User: The target is an RNA polymerase sigma-70 factor (ECF subfamily) from Chitinophagaceae.

Target sequence: MSLPTSYHEKELLLLISQGDEQAFEQLFNQYVPLLQPYLLNMLKSEQAVEDAIQNTFIRIWLQRDKLTDVEFPRTWITRIAVNECLNMLRRKQTEKKALDKWQEIAPSQSGIETDTQFHQTRELVQQAIDKLSPQRRKIYEMSRLQGRPVSEIAEELGLSVQTVKNTLGISLELIREHLKNNGILIPAVVFWTFLGIF

Starting nanobody, numbered sequentially: QVQLQESGGGSVQAGGSLRLSCVASGSISSILFVDWYRQAPGKQRELVAGIALFGFPEYGDFVKGRFTISRDNAKNTVYLQMDSLKPEDTAVYYCAAALGSGPSGGYDYWGHGTQVTVSS

Predicted structure:
């Protein structure tokens, strides 16, 4: 299956640069299946791949005003995704070992870019997670950090599958509202696609 | 630094085949993509095929199954097998590498090109 044609992609990028959330959702849905095999080969975890894709598209959305200047969209989007994978791999090594193994995975000053807006967005997400009720936070963490399927979470906590799904949906809505209240609006598709709610 | 060297160009009659090679050397561990572009006289440069470090190949619309891109990691080489060549495939073919740390959206290194000429 080939990547989207450059003409169609150019139209989407223009609309996205103007804040069009439906065009962004279309780009997201076109690229997720194409990125997933790349990222799975790096991360070896479907949950980590979902997180990397989410961060990638948050970064794309935050940089949307630059999208009309992107001459090579496939390389641009994939570069952001791969760099996010490298960031995640470095963070996991630091958390597990807290030693020099981090240097073996870290690039030699190439391939990793940081964005102040992205880091501010990540801080706001963490603040929102910290404000969740204990039950909402536990379910969110089991799903997003531990990668556990909704049926397993439901069984362990003695809840229905629908209750777990509803709790995740509420948690994501609270996170998105917290971002909105701090001036950052991220399209819902980035947060909800991987939870099975839609 | 990354250096790219193309080879394998030449003259062939329509319907023939050529295999282009792009050999990468230097600090190659950060390469995300190696893509082939072509440029005919008076025409804009266009994507022929590309291959990502972790992904499947991509082809320009005009290729229509006639070309195959592949890589040999042991030799740090990317190949472009071109079959069923047509006169409109006549161009200089360039390989280009995009790095993880390079400029947004662009390629960081380009080869010098190899001429492909297809006569009818």

Expert: All structures and binding changes here are computed predictions, not measurements.

User: What do Leu32→Tyr, Pro103→Ala and Tyr107→Leu do to the nanobody? Leu32 contacts target Val82, Pro103's backbone bonds to target Arg79, and Tyr107 lies against target Phe72 and Thr75.

Expert: The mutant scores below the starting design. It has no reliable pose, so contacts cannot explain why.

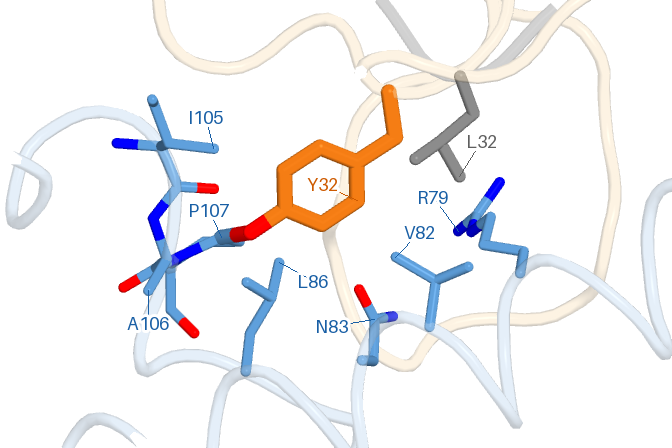
Leu32→Tyr near target Val82 and Ile105, with old side chains gray, new ones orange and target residues blue. The close-ups each come from a single predicted structure, whose polar contacts are dashed; the text follows the consensus of the predictions, so the two can differ.

User: And Phe54→Leu, Leu99→Pro and Gly106→Asp? Phe54 meets target Tyr38 and Asn41; the other two backbones bond to target Arg79.

Expert: The modelled interface deteriorates, and placement is again uncertain. Proline may distort CDR3, but its effect isn't isolated.

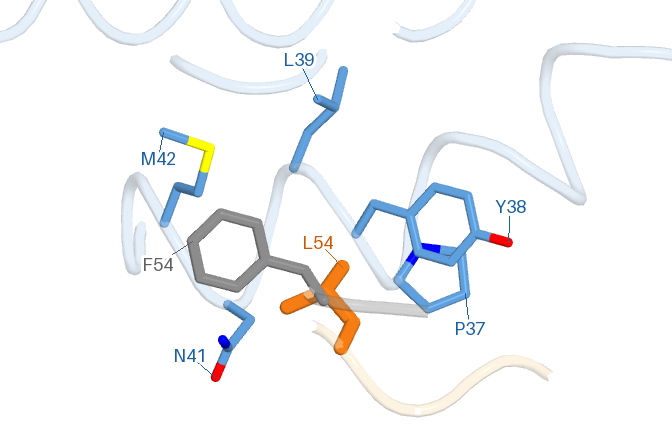
Phe54→Leu, laid onto the earlier pose, near target Tyr38 and Asn41.

User: What about Leu32→Ile, Asp35→Thr, Gly55→Asp and Leu99→Phe? On the target, these positions respectively contact Val82, salt-bridge Arg74, graze Tyr38 and bond to Arg79.

Expert: This also scores below the start, without a trustworthy pose. Threonine cannot form the salt bridge, which may contribute.

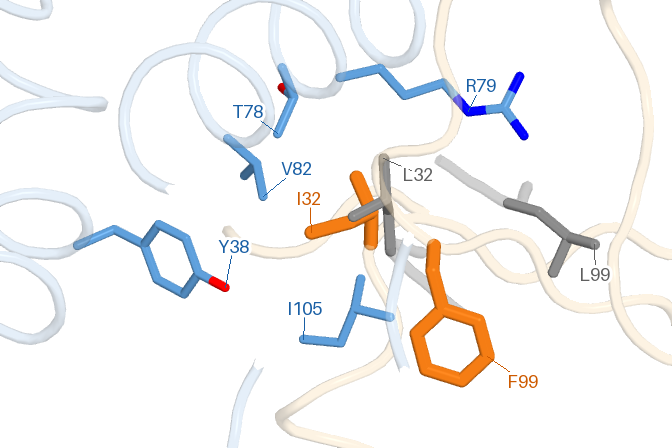
Leu32→Ile and Leu99→Phe near target Thr78, Arg79 and Val82.

User: Next are Ala52→Phe and Phe56→Ile in CDR2, contacting target Tyr38 and Pro37, with Gly100→Leu and Ser101→Asp in CDR3, brushing target Arg79 and Gln109.

Expert: The modelled interface improves, making this the current lead. Phe52 and Ile56 rest against target Tyr38, Leu100 reaches target Val82 and Asn83, and Asp101 grazes target Pro107. Larger hydrophobic side chains at 52 and 100 plausibly bury more helix surface.

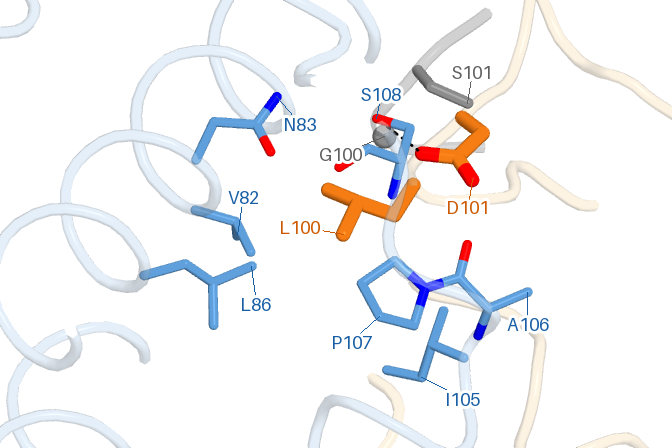
Gly100→Leu and Ser101→Asp near target Val82, Asn83 and Pro107.

User: From there, Ser30→Trp, Phe54→Gln and Gly102→Asp? Ser30 touches target Ile105, Phe54 spans target Tyr38, Asn41, Lys101 and Trp102, and Gly102 skims target Arg79.

Expert: It scores below the current lead. Gln54 hydrogen-bonds to target Asn41 and Asp102 salt-bridges target Arg79, but Trp30 finds no steady partner and position 54 leaves target Lys101 and Trp102. The new polar bonds may not repay the lost packing.

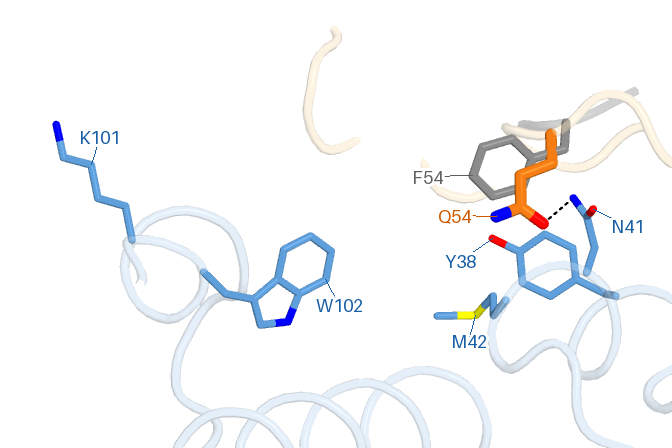
Phe54→Gln near target Tyr38, Asn41 and Trp102.

User: How about Leu32→Ile, Leu53→Gly and Ser104→Pro? Leu32 now contacts target Thr78, Arg79, Val82 and Trp102, Leu53 meets target Trp102 and Ile105, and Ser104 brushes target Trp76.

Expert: The modelled interface deteriorates. Ile32 touches target Tyr38 and Val82, while Gly53 and Pro104 only graze the surface. Binder positions 32, 53 and 54 all release target Trp102, a likely cost.

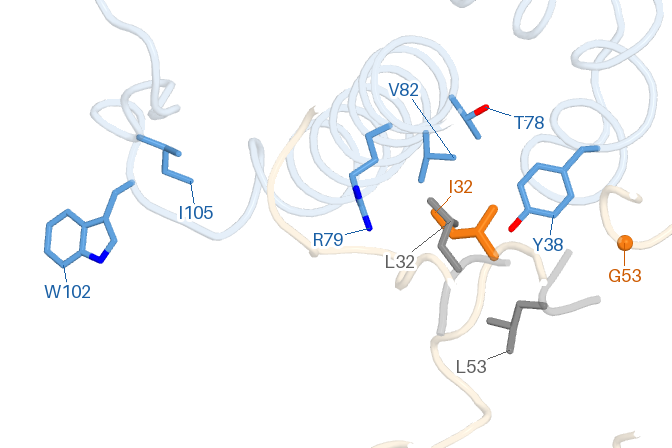
Leu32→Ile and Leu53→Gly near target Tyr38, Val82 and Trp102.

User: And Ile31→Phe, Phe33→Leu and Leu99→Arg? Ile31 has no steady contact, Phe33 covers target Arg74, Thr75 and Thr78, and Leu99's backbone bonds to target Arg79.

Expert: This scores above the current lead and replaces it. Leu33 and Arg99 retain those contacts, Phe31 grazes target Ile105, and framework Leu47 reaches target Arg74. Smaller Leu33 might allow closer seating, though the contacts explain little.

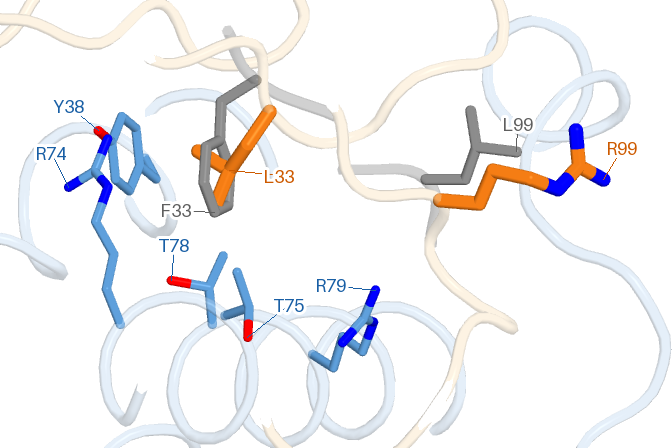
Phe33→Leu and Leu99→Arg near target Arg74, Thr78 and Arg79.

User: What of Gly50→Ile, Gly106→Ala and Tyr107→Glu? Gly50 skims target Arg74, Gly106's backbone bonds to target Thr75 and Arg79, and Tyr107 contacts target Phe72 and Thr75.

Expert: The mutant scores far below the current lead. Glu107 hydrogen-bonds to target Thr75, but Ala106 loses that partner. Ile50 presses against target Arg74, possibly displacing binder Asp35, whose salt bridge disappears.

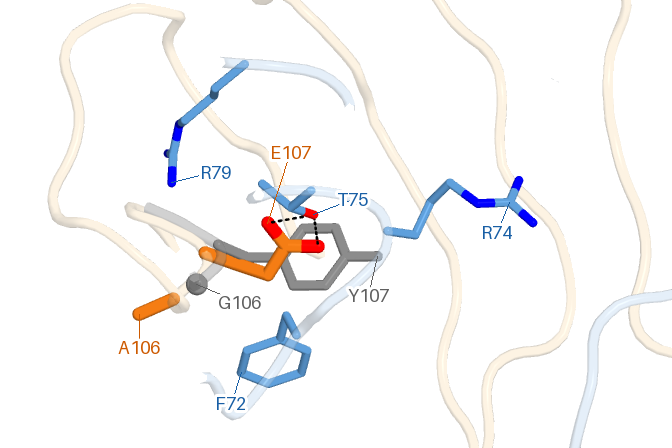
Tyr107→Glu and Gly106→Ala near target Phe72, Arg74 and Thr75.

User: Then Leu100→Met, Asp101→Tyr and Gly106→Ser? Leu100 lies against target Arg79, Val82, Asn83, Ile105 and Ala106, Asp101 against target Pro107, and Gly106 bonds as before.

Expert: The modelled interface is about level, so the current lead stays. Met100 covers the same patch, Tyr101 shifts to target Ala106, and Ser106 preserves the backbone bonds. Flexible, hydrophobic methionine seems a fair substitute for leucine.

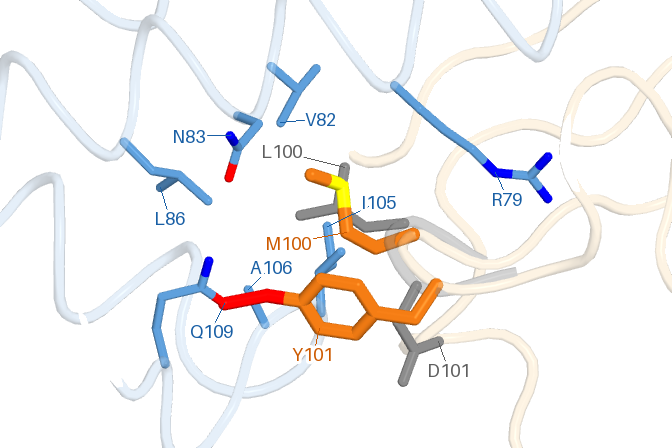
Leu100→Met and Asp101→Tyr near target Val82, Asn83 and Ala106.

User: What follows from Leu53→Ala, Glu58→Asp and Gly106→Gln? Leu53 contacts target Trp102 and Ile105. Glu58 touches target Leu34 and bonds to target Tyr38 and Arg74, and Gly106 to target Thr75 and Arg79.

Expert: The modelled interface improves, and this becomes the current lead. Ala53 still touches target Trp102, while binder Phe54 picks up target Ile105. Shorter Asp58 keeps its hydrogen bond and salt bridge, and Gln106 adds a hydrogen bond to target Glu71. These additions may help, but none is tested alone.

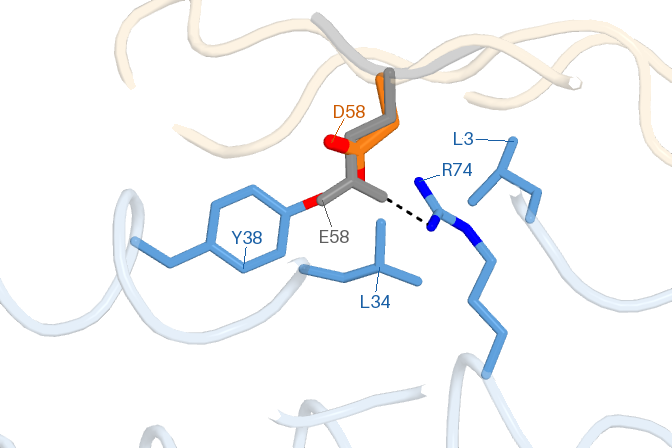
Glu58→Asp near target Leu34, Tyr38 and Arg74.

User: And Leu32→Arg, Asp35→Leu and Tyr59→Asp? Leu32 sits against target Thr78, Arg79, Val82 and Trp102, Asp35 pairs with target Arg74, and Tyr59 lacks steady contact.

Expert: It falls far below the current lead, with no dependable pose. Putting charge into a largely hydrophobic patch while removing a salt bridge is a plausible cause.

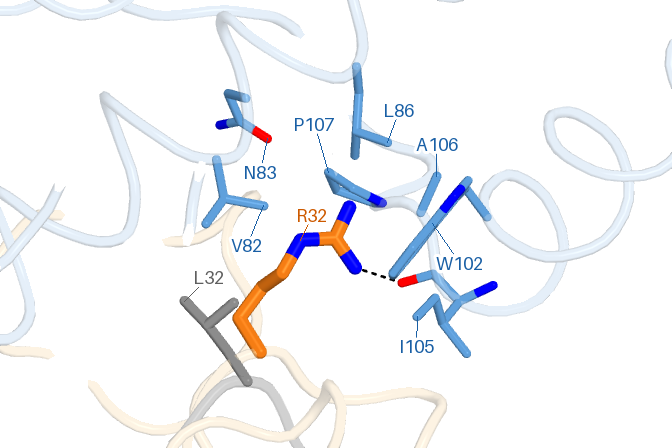
Leu32→Arg near target Val82 and Trp102.

User: How do Ser27→His, Ser30→His and Gly105→Phe fare? Ser27 grazes target Glu104, Ser30 rests on it, and Gly105 bonds backbone to backbone with target Glu71 and Phe72.

Expert: They score about even with the current lead, which stays. His27 has no steady contact, His30 hydrogen-bonds to target Glu104, and Phe105 meets target Lys66, Val70 and Trp76. Lost hydrogen bonds from binder positions 29, 104 and 105 may cancel the gains.

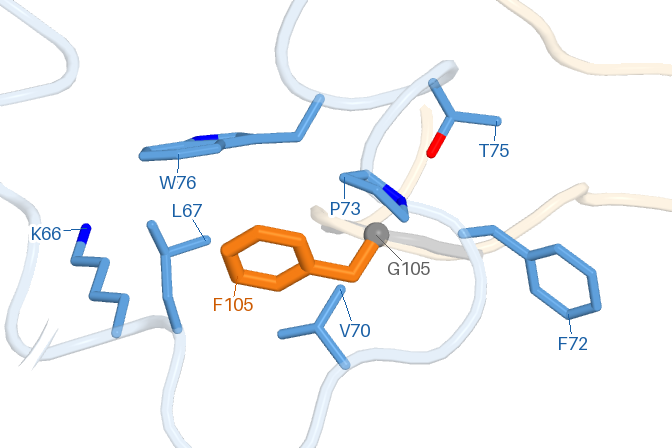
Gly105→Phe near target Lys66, Val70 and Trp76.

User: Next, Ser29→Glu, Leu33→Lys, Ala53→Leu and Tyr107→Phe? On the target, Ser29 bonds to Glu104, Leu33 covers Arg74, Thr75 and Thr78, Ala53 touches Trp102, and Tyr107 meets Phe72 and Thr75.

Expert: The modelled interface deteriorates sharply and the pose moves. Glu29 and Leu53 disengage, Lys33 only brushes target Thr75, and Phe107 keeps just target Phe72. Like charges may repel, binder Glu29 against target Glu104 and binder Lys33 against target Arg74.

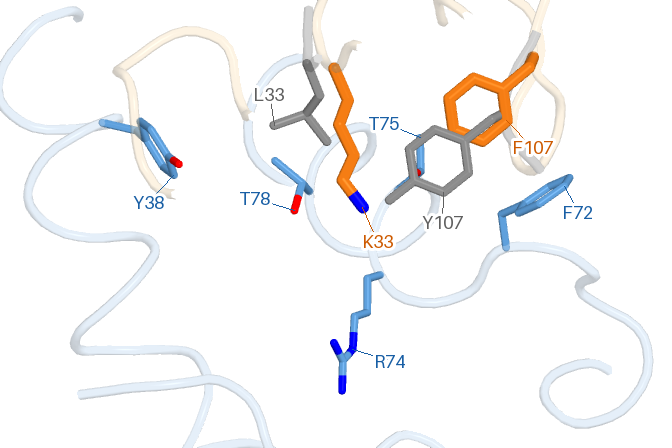
Tyr107→Phe and Leu33→Lys near target Phe72, Arg74 and Thr75.

User: What about Phe52→Leu, Ile56→Phe and Gln106→Glu? On the target, Phe52 contacts Tyr38, Thr78, Val82 and Trp102, Ile56 contacts Pro37, Tyr38 and Asn41, and Gln106 bonds to Glu71, Thr75 and Arg79.

Expert: Little changes in the score, and the current lead stays. Leu52 keeps only target Tyr38, Phe56 leaves target Pro37, and Glu106 loses target Glu71. Binder Ala53's new backbone bond to target Tyr38 may partly compensate.

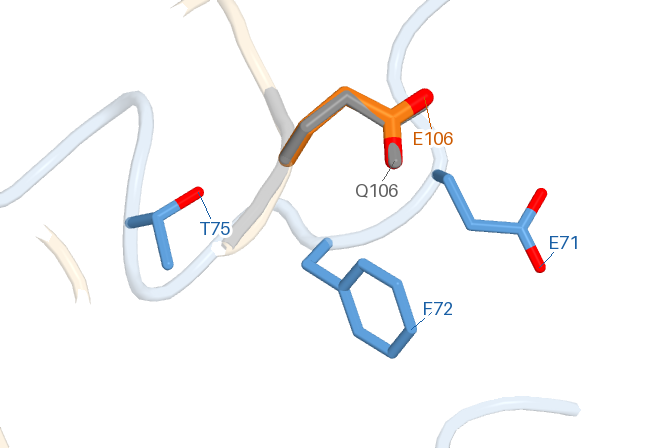
Gln106→Glu near target Glu71, Phe72 and Thr75.

User: And Ser29→Arg, Asp35→Ser, Leu100→Phe and Gly105→Ala? On the target, Ser29 bonds to Glu104, Asp35 to Arg74 and Gly105 to Glu71 and Phe72, while Leu100 covers Arg79, Val82, Asn83 and Ala106.

Expert: This scores far below the current lead. Arg29 merely grazes target Ile105, Ser35 disengages, Phe100 retains only target Ala106, and Ala105 trades backbone bonds for contact with target Val70 and Trp76. Losing the salt bridge and helix packing together probably matters.

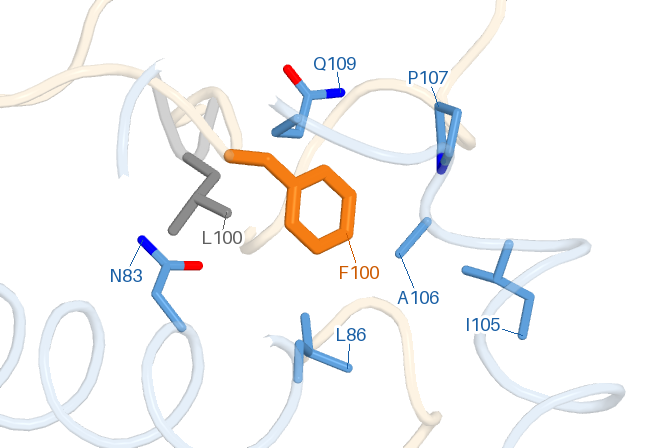
Leu100→Phe near target Asn83 and Ala106, with the old binder laid onto the new pose.

User: Which design is best overall?

Expert: The one carrying Ile31→Phe, Phe33→Leu, Ala52→Phe, Leu53→Ala, Phe56→Ile, Glu58→Asp, Leu99→Arg, Gly100→Leu, Ser101→Asp and Gly106→Gln. It scores far above the start, with a confidently predicted interface.

Its sequence: QVQLQESGGGSVQAGGSLRLSCVASGSISSFLLVDWYRQAPGKQRELVAGIFAFGIPDYGDFVKGRFTISRDNAKNTVYLQMDSLKPEDTAVYYCAAARLDGPSGQYDYWGHGTQVTVSS

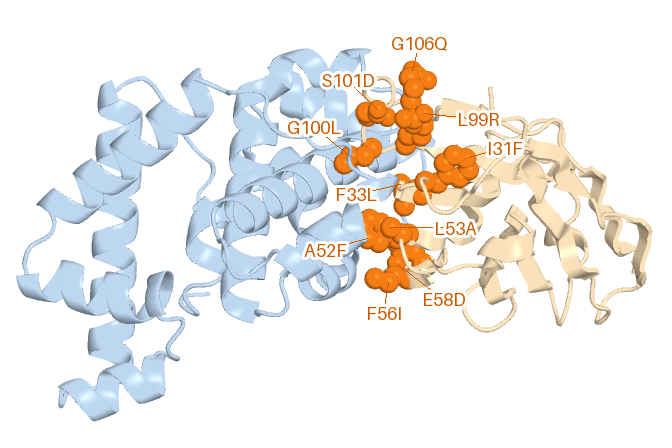
The final complex, target pale blue and binder pale orange, with changed side chains as orange spheres.

User: What does this target want from a binder?

Expert: The predictions favor acidic side chains at binder positions 35 and 58 around target Arg74, and Asp108 facing target Arg79. They favor hydrophobic coverage of target Tyr38, Thr78, Val82 and Trp102 by Leu32, Leu33, Phe52 and Phe54, with leucine or methionine at 100. CDR3 supplies backbone bonds to target Thr75 and Arg79, with Tyr107 against target Phe72, while CDR1's Ser29 bonds to target Glu104.

Positions 52, 56, 101 and 106 tolerate some variation. Avoid removing Asp35's charge, putting charges at 29, 32 or 33, crowding position 50, or replacing Leu32, Phe54 or Tyr107. Because the mutations come in groups, each preference remains an inference.